The target was a bacterial mRNA interferase, with the sequence: MAEIEIWRGDIVLVDLSGALGGEKKNDASIGARPCVVVQNDGGNRASPLTIVAPLNDAKQYKGYPTQVQVTPQDGVQKDCIVDCGHLRNIDRDARIQKWLGRLSAAAMTRVNEALKASLGL

The starting antibody Fv was: VH: QVQLVQSGAEVKKPGSSVKVSCKASGYTFTDYNINWVRQAPGQGLEWMGEIIPALGITYYNEKFKAKATITADKSTSTAYMELSSLRSEDTAVYYCARNLSKPFDAFGYWGQGTTVTVSS VL: DIQMTQSPSSLSASVGDRVTITCRASQDIIRFLNWYQQKPGKAPKLLIYYTKKLQSGVPSRFSGSGSGTDFTFTISSLQPEDIATYFCQQNGGLSLTFGGGTKVEIK

Predicted structure:
């Protein structure tokens, strides 16, 4: 039985094909993008859907409170940004193609603050 | 029944190239990923790279990035690995393997292996 | 790259003995550690994935444990058909690595 689970803070390659309009603003809006899983793990166990924040090129940094800068010390392959301003609700089995790693606890603490900013909490 | 059937053994001269095939059957080819693993005589296993056929994306072990080119043909459910500029140290058994379940890389299914011998 | 240090490199044991093999990762790989058996002239066979999950058809005498950086593979009662080389393999990083292998023989 191959019941390995996706957890909050996991970095996953997500097929985002079918994006429309403003959803395509970033250069990775078509095709596959690395993303961070941000949905709570109770939801990740109970639902076929999860919520992800895309990883953007470090050059996309604008200083927004919804952007989190991360480096390889945080578990990513290169300097990039967790974009908590452009969350996606996705079907796990249909869209997640590869597990890429796990974001550090320190980076996830900063992601938590960016998510509060994004959602007005 | 999942099967991965590889092309036959090759004897090659230094400086030449070889293309090993891995034909998949018994599952939907684009639902899983194909990995290549080598084993030199009397030695352990080395991961060479992975292709995600659904996306056409390949991940390489940096050690083999200049040596190997990994591709897939979705219409024939076949993965390929081409080795260029062969040297005697490229003599090995080369395996293809499929992950047990996406998105994780435990290799649940293996081809029978292809022996590549590089000699003058 | 995540280095995998597997020990011992070889061992001899009697039928019925408990056999223990260890793998140590150079960095935290959570539970992303798999175990393979390889017999001479054959492809490797997956026995255990995600540290302790048994692959279908694998006898219950095989087990795995550990987390983080230190992992253990156990054969509770060695059988003659268990003569093989065993490899750990991490999938906790983008680049996958195998341990150096442990050759298991019967005394």
């Amino acid at each position: 039985m191959a019941e390995i689970e996706i957890w909050r803070g996991d970095i996953v390659l997500v097929d985002l094909s079918g994006a429309l309009g403003g959803e395509k603003k970033n250069d990775a809006s078509i095709g596959a993008r690395p993303c961070v899983v941000v949905q709570n793990d109770g939801g990740n166990r109970a639902s076929p859907l999860t919520i992800v924040a895309p990883l953007n090129d470090a050059k996309q940094y604008k200083g927004y409170p919804t952007q989190v800068q991360v480096t390889p010390q945080d578990g990513v392959q290169k300097d990039c940004i967790v974009d908590c301003g452009h969350l996606r609700n996705i079907d796990r089995d249909a869209r997640i193609q590869k597990w890429l790693g796990r974001l550090s606890a320190a980076a996830m603490t900063r992601v938590n603050e960016a998510l509060k900013a994004s959602l007005g909490l | 029944q999942v099967q991965l059937v590889q092309s036959g053994a090759e004897v090659k001269k230094p400086g030449s190239s070889v293309k090993v095939s891995c034909k998949a059957s018994g599952y939907t080819f684009t639902d899983y990923n194909i990995n290549w693993v080598r084993q030199a005589p009397g030695q352990g296993l080395e991961w060479m790279g992975e292709i995600i056929p659904a996306l056409g994306i390949t991940y390489y072990n940096e050690k083999f990035k200049a040596k190997a080119t990994i591709t897939a043909d979705k219409s024939t459910s076949t993965a390929y690995m081409e080795l260029s500029s062969l040297r005697s140290e490229d003599t090995a058994v080369y395996y293809c393997a499929r992950n047990l379940s996406k998105p994780f890389d435990a290799f649940g299914y293996w081809g029978q292996g292809t022996t590549v011998t590089v000699s003058s | 790259d995540i280095q995998m240090t597997q020990s011992p490199s070889s061992l001899s044991a009697s039928v019925g003995d408990r056999v223990t093999i260890t793998c140590r990762a150079s960095q935290d790989i959570i539970r992303f550690l798999n175990w393979y058996q390889q017999k001479p002239g054959k492809a490797p066979k997956l026995l255990i994935y995600y540290t302790k999950k048994l692959q279908s058809g694998v006898p219950s005498r095989f087990s795995g444990s550990g987390s983080g950086t230190d992992f253990t593979f156990t054969i509770s009662s060695l059988q003659p058909e268990d003569i093989a080389t065993y490899f750990c393999q991490q999938n906790g990083g983008l680049s996958l690595t195998f341990g150096g292998g442990t050759k298991v023989e019967i005394k």

None of these binders was made or assayed, so every structure and every effect on binding is a prediction.

The first design carried H:Leu100Pro in CDR-H3 (H: and L: mark the binder's heavy and light chains, target residues have no prefix, and each chain is numbered sequentially). The leucine had no consistent contact with the target. Predicted affinity fell sharply, and the starting Fv remained the working design. The mutant could not be placed reliably on the target. Proline restricts the backbone and removes an amide hydrogen, so it may have distorted a loop whose neighbouring residues met the target.

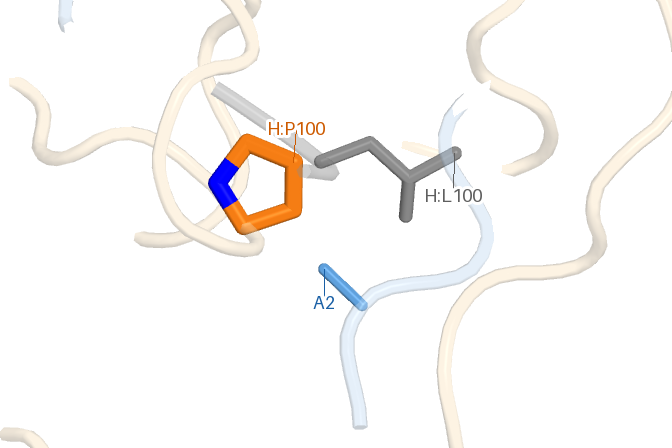
H:Leu100Pro is shown with target Ala2, with the old side chain in gray, the new one in orange and the target in blue. Throughout, dashed lines are the polar contacts of just the one model drawn; the text goes by what most predictions agree on, which may be fewer bonds.

The next design combined H:Leu100Lys with H:Lys102Arg in the same loop. While the leucine lacked a regular partner, H:Lys102 lay against target Gln97 and hydrogen-bonded to it. The pair scored far below the working design and was dropped. No dependable binding geometry emerged, and the loss could not be assigned to either mutation alone.

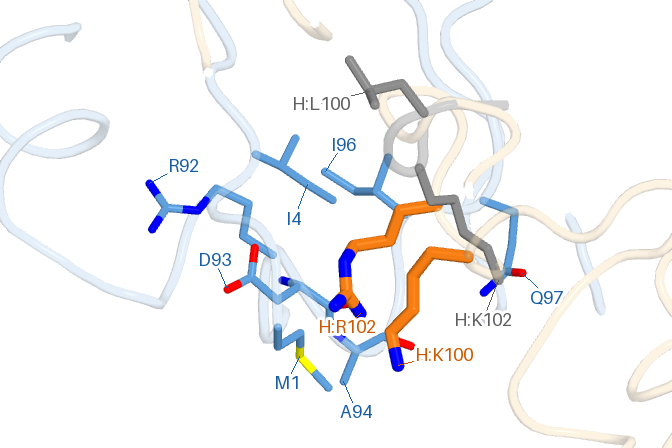
H:Leu100Lys and H:Lys102Arg are shown with target residues including Asp93, Ile96 and Gln97.

In CDR-H2, H:Ile52Trp replaced an isoleucine that rested against target Lys98. The modelled interaction became much weaker, and the isoleucine stayed. The mutant's position on the target was uncertain. Lys98 had been closely surrounded, with salt bridges to H:Glu50 and H:Asp105, so there was probably little room beside it for an indole ring.

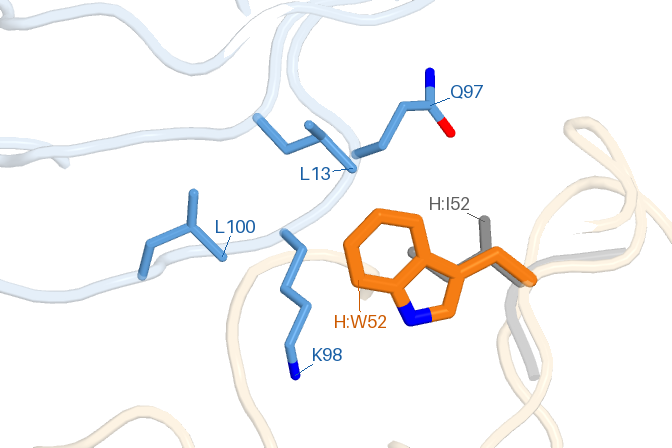
H:Ile52Trp is overlaid on the earlier design's pose, with target Leu13, Gln97, Lys98 and Leu100.

L:Tyr50Lys, in CDR-L2, removed a ring that lay against target Ile4. Predicted affinity was essentially unchanged, and the mutation was not adopted. The lysine formed a salt bridge with target Glu5, while H:Phe104 and L:Tyr49 also lost touch with Ile4. The new charge pair seemed only to compensate for the nonpolar contact given up.

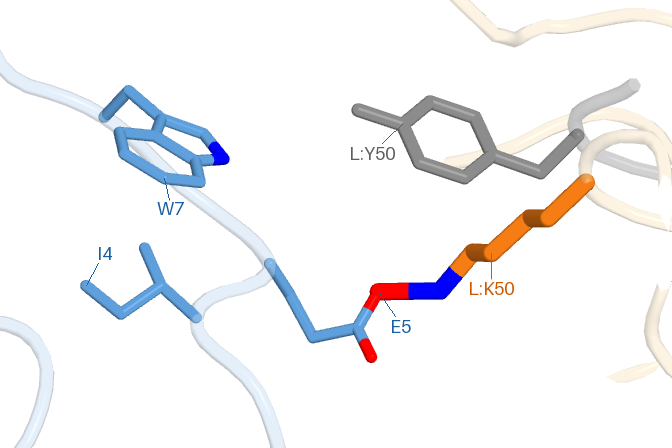
L:Tyr50Lys is shown with target Ile4, Glu5 and Trp7.

H:Ile52Arg put a long, positively charged side chain in place of the isoleucine beside target Lys98. This design scored far below the working design and was set aside. Its placement was too uncertain for contacts to be read. Both the extra length and repulsion from the target lysine could have contributed.

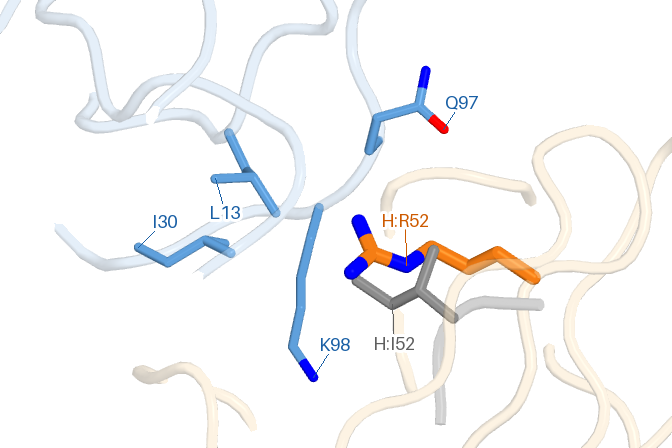
H:Ile52Arg is shown with target Leu13, Ile30, Gln97 and Lys98.

In CDR-L3, L:Gly92Tyr added a ring where the glycine had only grazed target Trp99. Predicted affinity rose, and this became the working design. The tyrosine lay against Trp99 and Gly101 and hydrogen-bonded to the backbone of Arg102, while nearby L:Leu94 gained contact with Lys98. Tyrosine probably suited the site because it could both cover unused surface along the target strand and satisfy a polar backbone group.

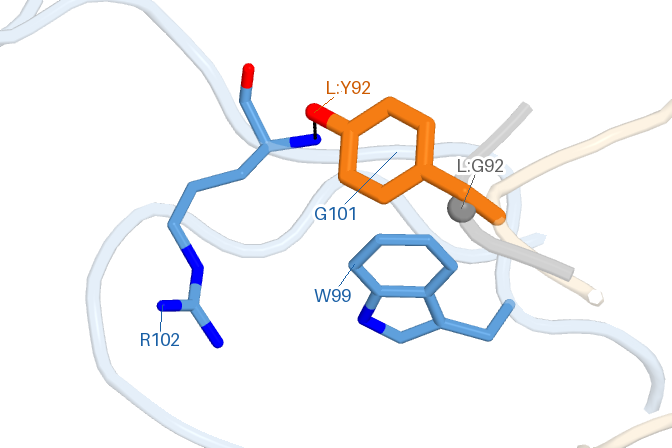
L:Gly92Tyr is shown with target Trp99, Gly101 and Arg102.

H:Pro103Ile altered a CDR-H3 residue that nestled against target Ile96, Lys98 and Trp99 and shared a backbone-to-backbone hydrogen bond with Trp99. The modelled interaction weakened greatly, so the proline was retained. The isoleucine touched Ile6, Ile96, Gln97 and Lys98 but neither contacted nor bonded to Trp99. H:Lys102 switched its hydrogen bond from Gln97 to the backbone of Asp93, and L:Tyr49 lost Ile4. The proline ring had probably held the loop in a shape that paired with the target strand, a role that nonpolar bulk could not fill.

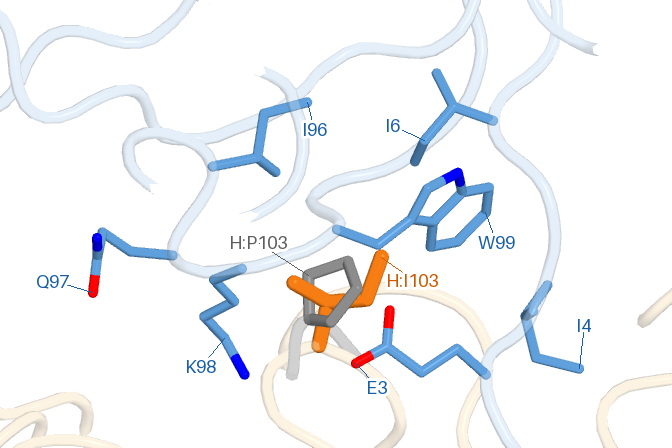
H:Pro103Ile is shown with target residues including Ile6, Ile96, Gln97, Lys98 and Trp99.

L:Leu94Ile exchanged one isomer for another at a CDR-L3 position touching target Gln77, Lys98 and Leu100. The mutant scored above the working design and replaced it. Isoleucine met the same residues, so the contacts did not explain the gain. Branching closer to the backbone may have improved the fit or steadied the loop.

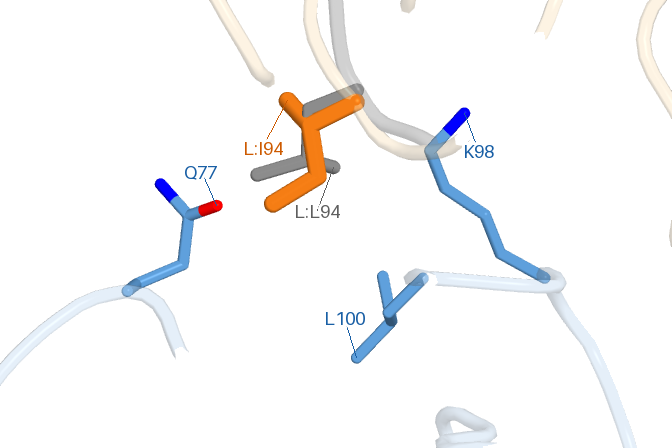
L:Leu94Ile is shown with target Gln77, Lys98 and Leu100.

Another design paired H:Ile57Tyr in CDR-H2 with L:Phe32His in CDR-L1. The isoleucine had just brushed target Leu13 and Ala32, and the phenylalanine had rested on Trp99. The modelled interaction grew stronger, and both mutations were carried forward. H:Tyr57 reached Ser29 and Ile30 in a target loop, L:His32 stayed against Trp99, and H:Leu55 lost contact with Leu13 and Asp15. The new loop contact was a plausible source of the gain, but neither mutation was examined alone, so the credit could not be divided.

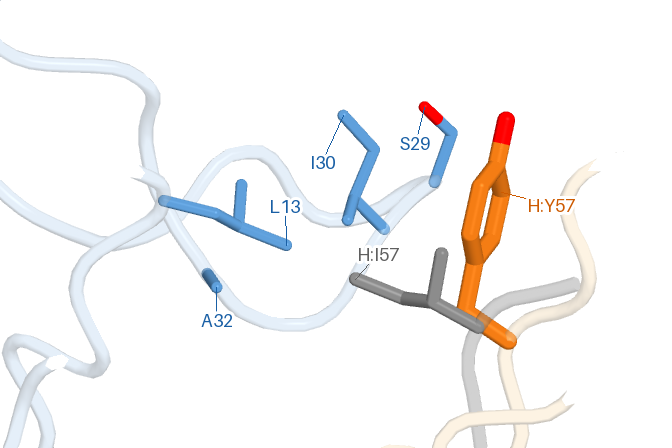
H:Ile57Tyr is shown with target Leu13, Ser29, Ile30 and Ala32.

H:Tyr57Met then substituted a flexible side chain for the ring lying on target Ser29 and Ile30. Predicted affinity fell, and the tyrosine was kept. Methionine settled against Leu13 instead, and H:Leu55 regained Leu13 and Asp15. These contacts were apparently worth less than those of a broad ring against the target loop.

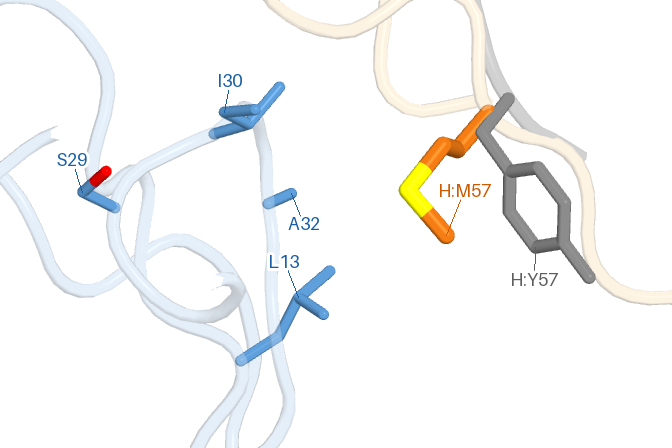
H:Tyr57Met is shown with target Leu13, Ser29, Ile30 and Ala32.

Nearby in CDR-H2, H:Leu55Arg replaced a leucine in contact with target Ala32 and Gln97. The result was a steep drop in predicted affinity, which left the working design unchanged. The arginine hydrogen-bonded to the backbone of Ile30 but lacked the leucine's contacts, and H:Tyr57 lost Ser29. The new bond probably could not repay the lost packing and the cost of drawing a charged group away from water.

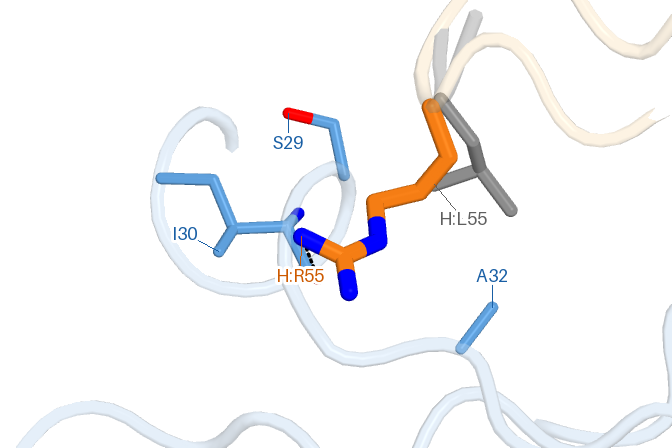
H:Leu55Arg is shown with target Ser29, Ile30 and Ala32, with the old binder overlaid on the new pose.

H:Ile52Glu and L:Tyr50Met were introduced together, at positions that touched target Lys98 and Ile4, respectively. The modelled interaction was far weaker, and neither mutation was kept. No trustworthy arrangement of the complex was obtained. A glutamate might have seemed a natural partner for Lys98, but that lysine was already paired with H:Glu50 and H:Asp105, and another acid may have crowded like charges together. A need for compact, nonpolar contact at H:52 would also fit the tryptophan and arginine results, although the light-chain mutation could have shared the blame here.

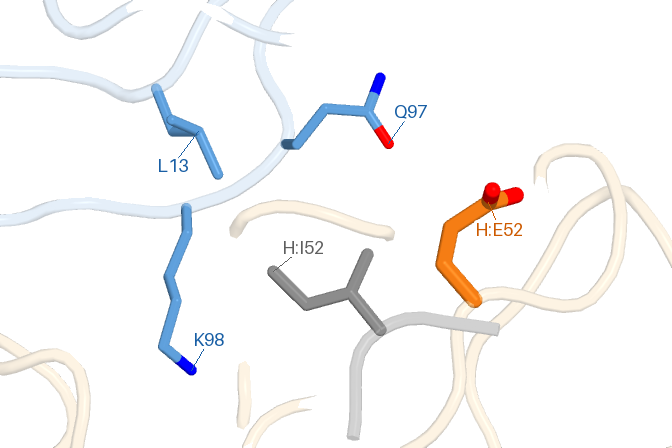
H:Ile52Glu is shown with target Leu13, Gln97 and Lys98.

With H:Tyr57Glu, an acidic side chain took the place of the ring against target Ser29 and Ile30. It scored below the working design and was discarded. The glutamate made only glancing contact with Leu13 and Ala32. H:Leu55 recovered Leu13 and Asp15, while H:Tyr59 lost Leu13. As with methionine, giving up the ring's contact with the loop was the likely cost, and these uncharged neighbours offered a carboxylate little in return.

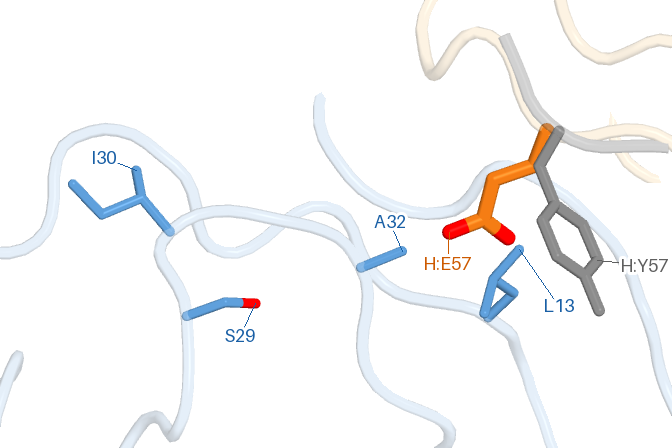
H:Tyr57Glu is shown with target Leu13, Ser29, Ile30 and Ala32.

H:Tyr57Thr offered a hydroxyl on a much shorter side chain than the tyrosine that covered target Ser29 and Ile30. The modelled interaction weakened, and tyrosine again stayed. Threonine hydrogen-bonded to the backbone of Ile30, and H:Tyr59 lost Leu13. Taken with methionine and glutamate, this suggested that the target loop was better served by a broad aromatic surface than by a flexible chain or a small polar group.

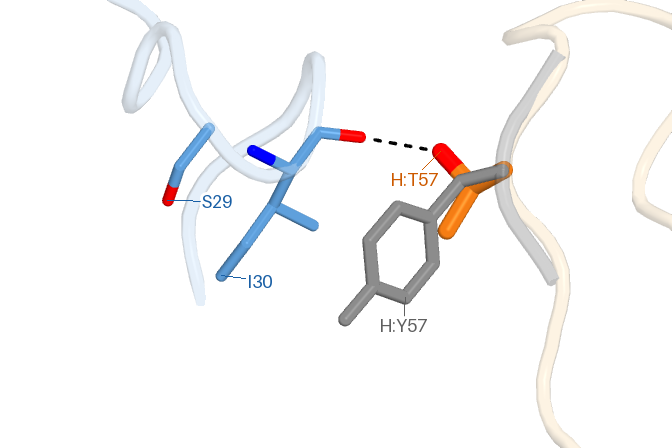
H:Tyr57Thr is shown with target Ser29 and Ile30.

The best design overall carried H:Ile57Tyr, L:Phe32His, L:Gly92Tyr and L:Leu94Ile. It scored far above the starting Fv, and its interface was predicted with confidence. Its sequence was: VH: QVQLVQSGAEVKKPGSSVKVSCKASGYTFTDYNINWVRQAPGQGLEWMGEIIPALGYTYYNEKFKAKATITADKSTSTAYMELSSLRSEDTAVYYCARNLSKPFDAFGYWGQGTTVTVSS VL: DIQMTQSPSSLSASVGDRVTITCRASQDIIRHLNWYQQKPGKAPKLLIYYTKKLQSGVPSRFSGSGSGTDFTFTISSLQPEDIATYFCQQNYGISLTFGGGTKVEIK

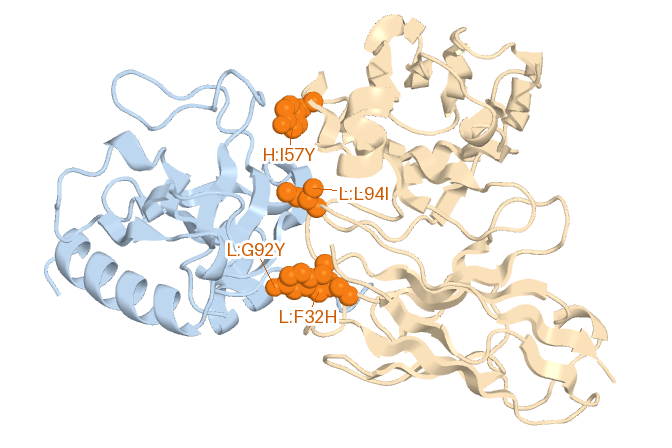
The whole final complex is shown with the target in pale blue, the binder in pale orange and the side chains that differ from the start as orange spheres.

The predictions favored a binder built around the target strand from Gln97 to Arg102. Target Lys98 was met by the acids H:Glu50 and H:Asp105 and enclosed by H:Ile52, H:Tyr59, H:Pro103 and L:Ile94, with isoleucine preferred to leucine at the last of these. Gln97 formed hydrogen bonds with H:Lys102 and, through its backbone, with H:Asn33. Trp99 was surrounded by rings: H:Pro103, which also paired with its backbone, H:Phe104, L:His32 and L:Tyr92, which extended the interface along Gly101 and Arg102. At the target loop from Ser29 to Ala32, the preferred side chains were a nonpolar leucine at H:55 and an aromatic tyrosine at H:57. L:50, beside target Ile4 and Glu5, accepted either tyrosine or lysine.

The predictions disfavored bulk or charge at H:52, arginine at H:55 and loss of the proline at H:103. Both designs that altered H:Leu100 also fared badly, although it had no regular target contact. In these models, a new hydrogen bond or salt bridge brought no gain when it displaced a residue's existing packing, so the favored course was to keep that packing and extend it.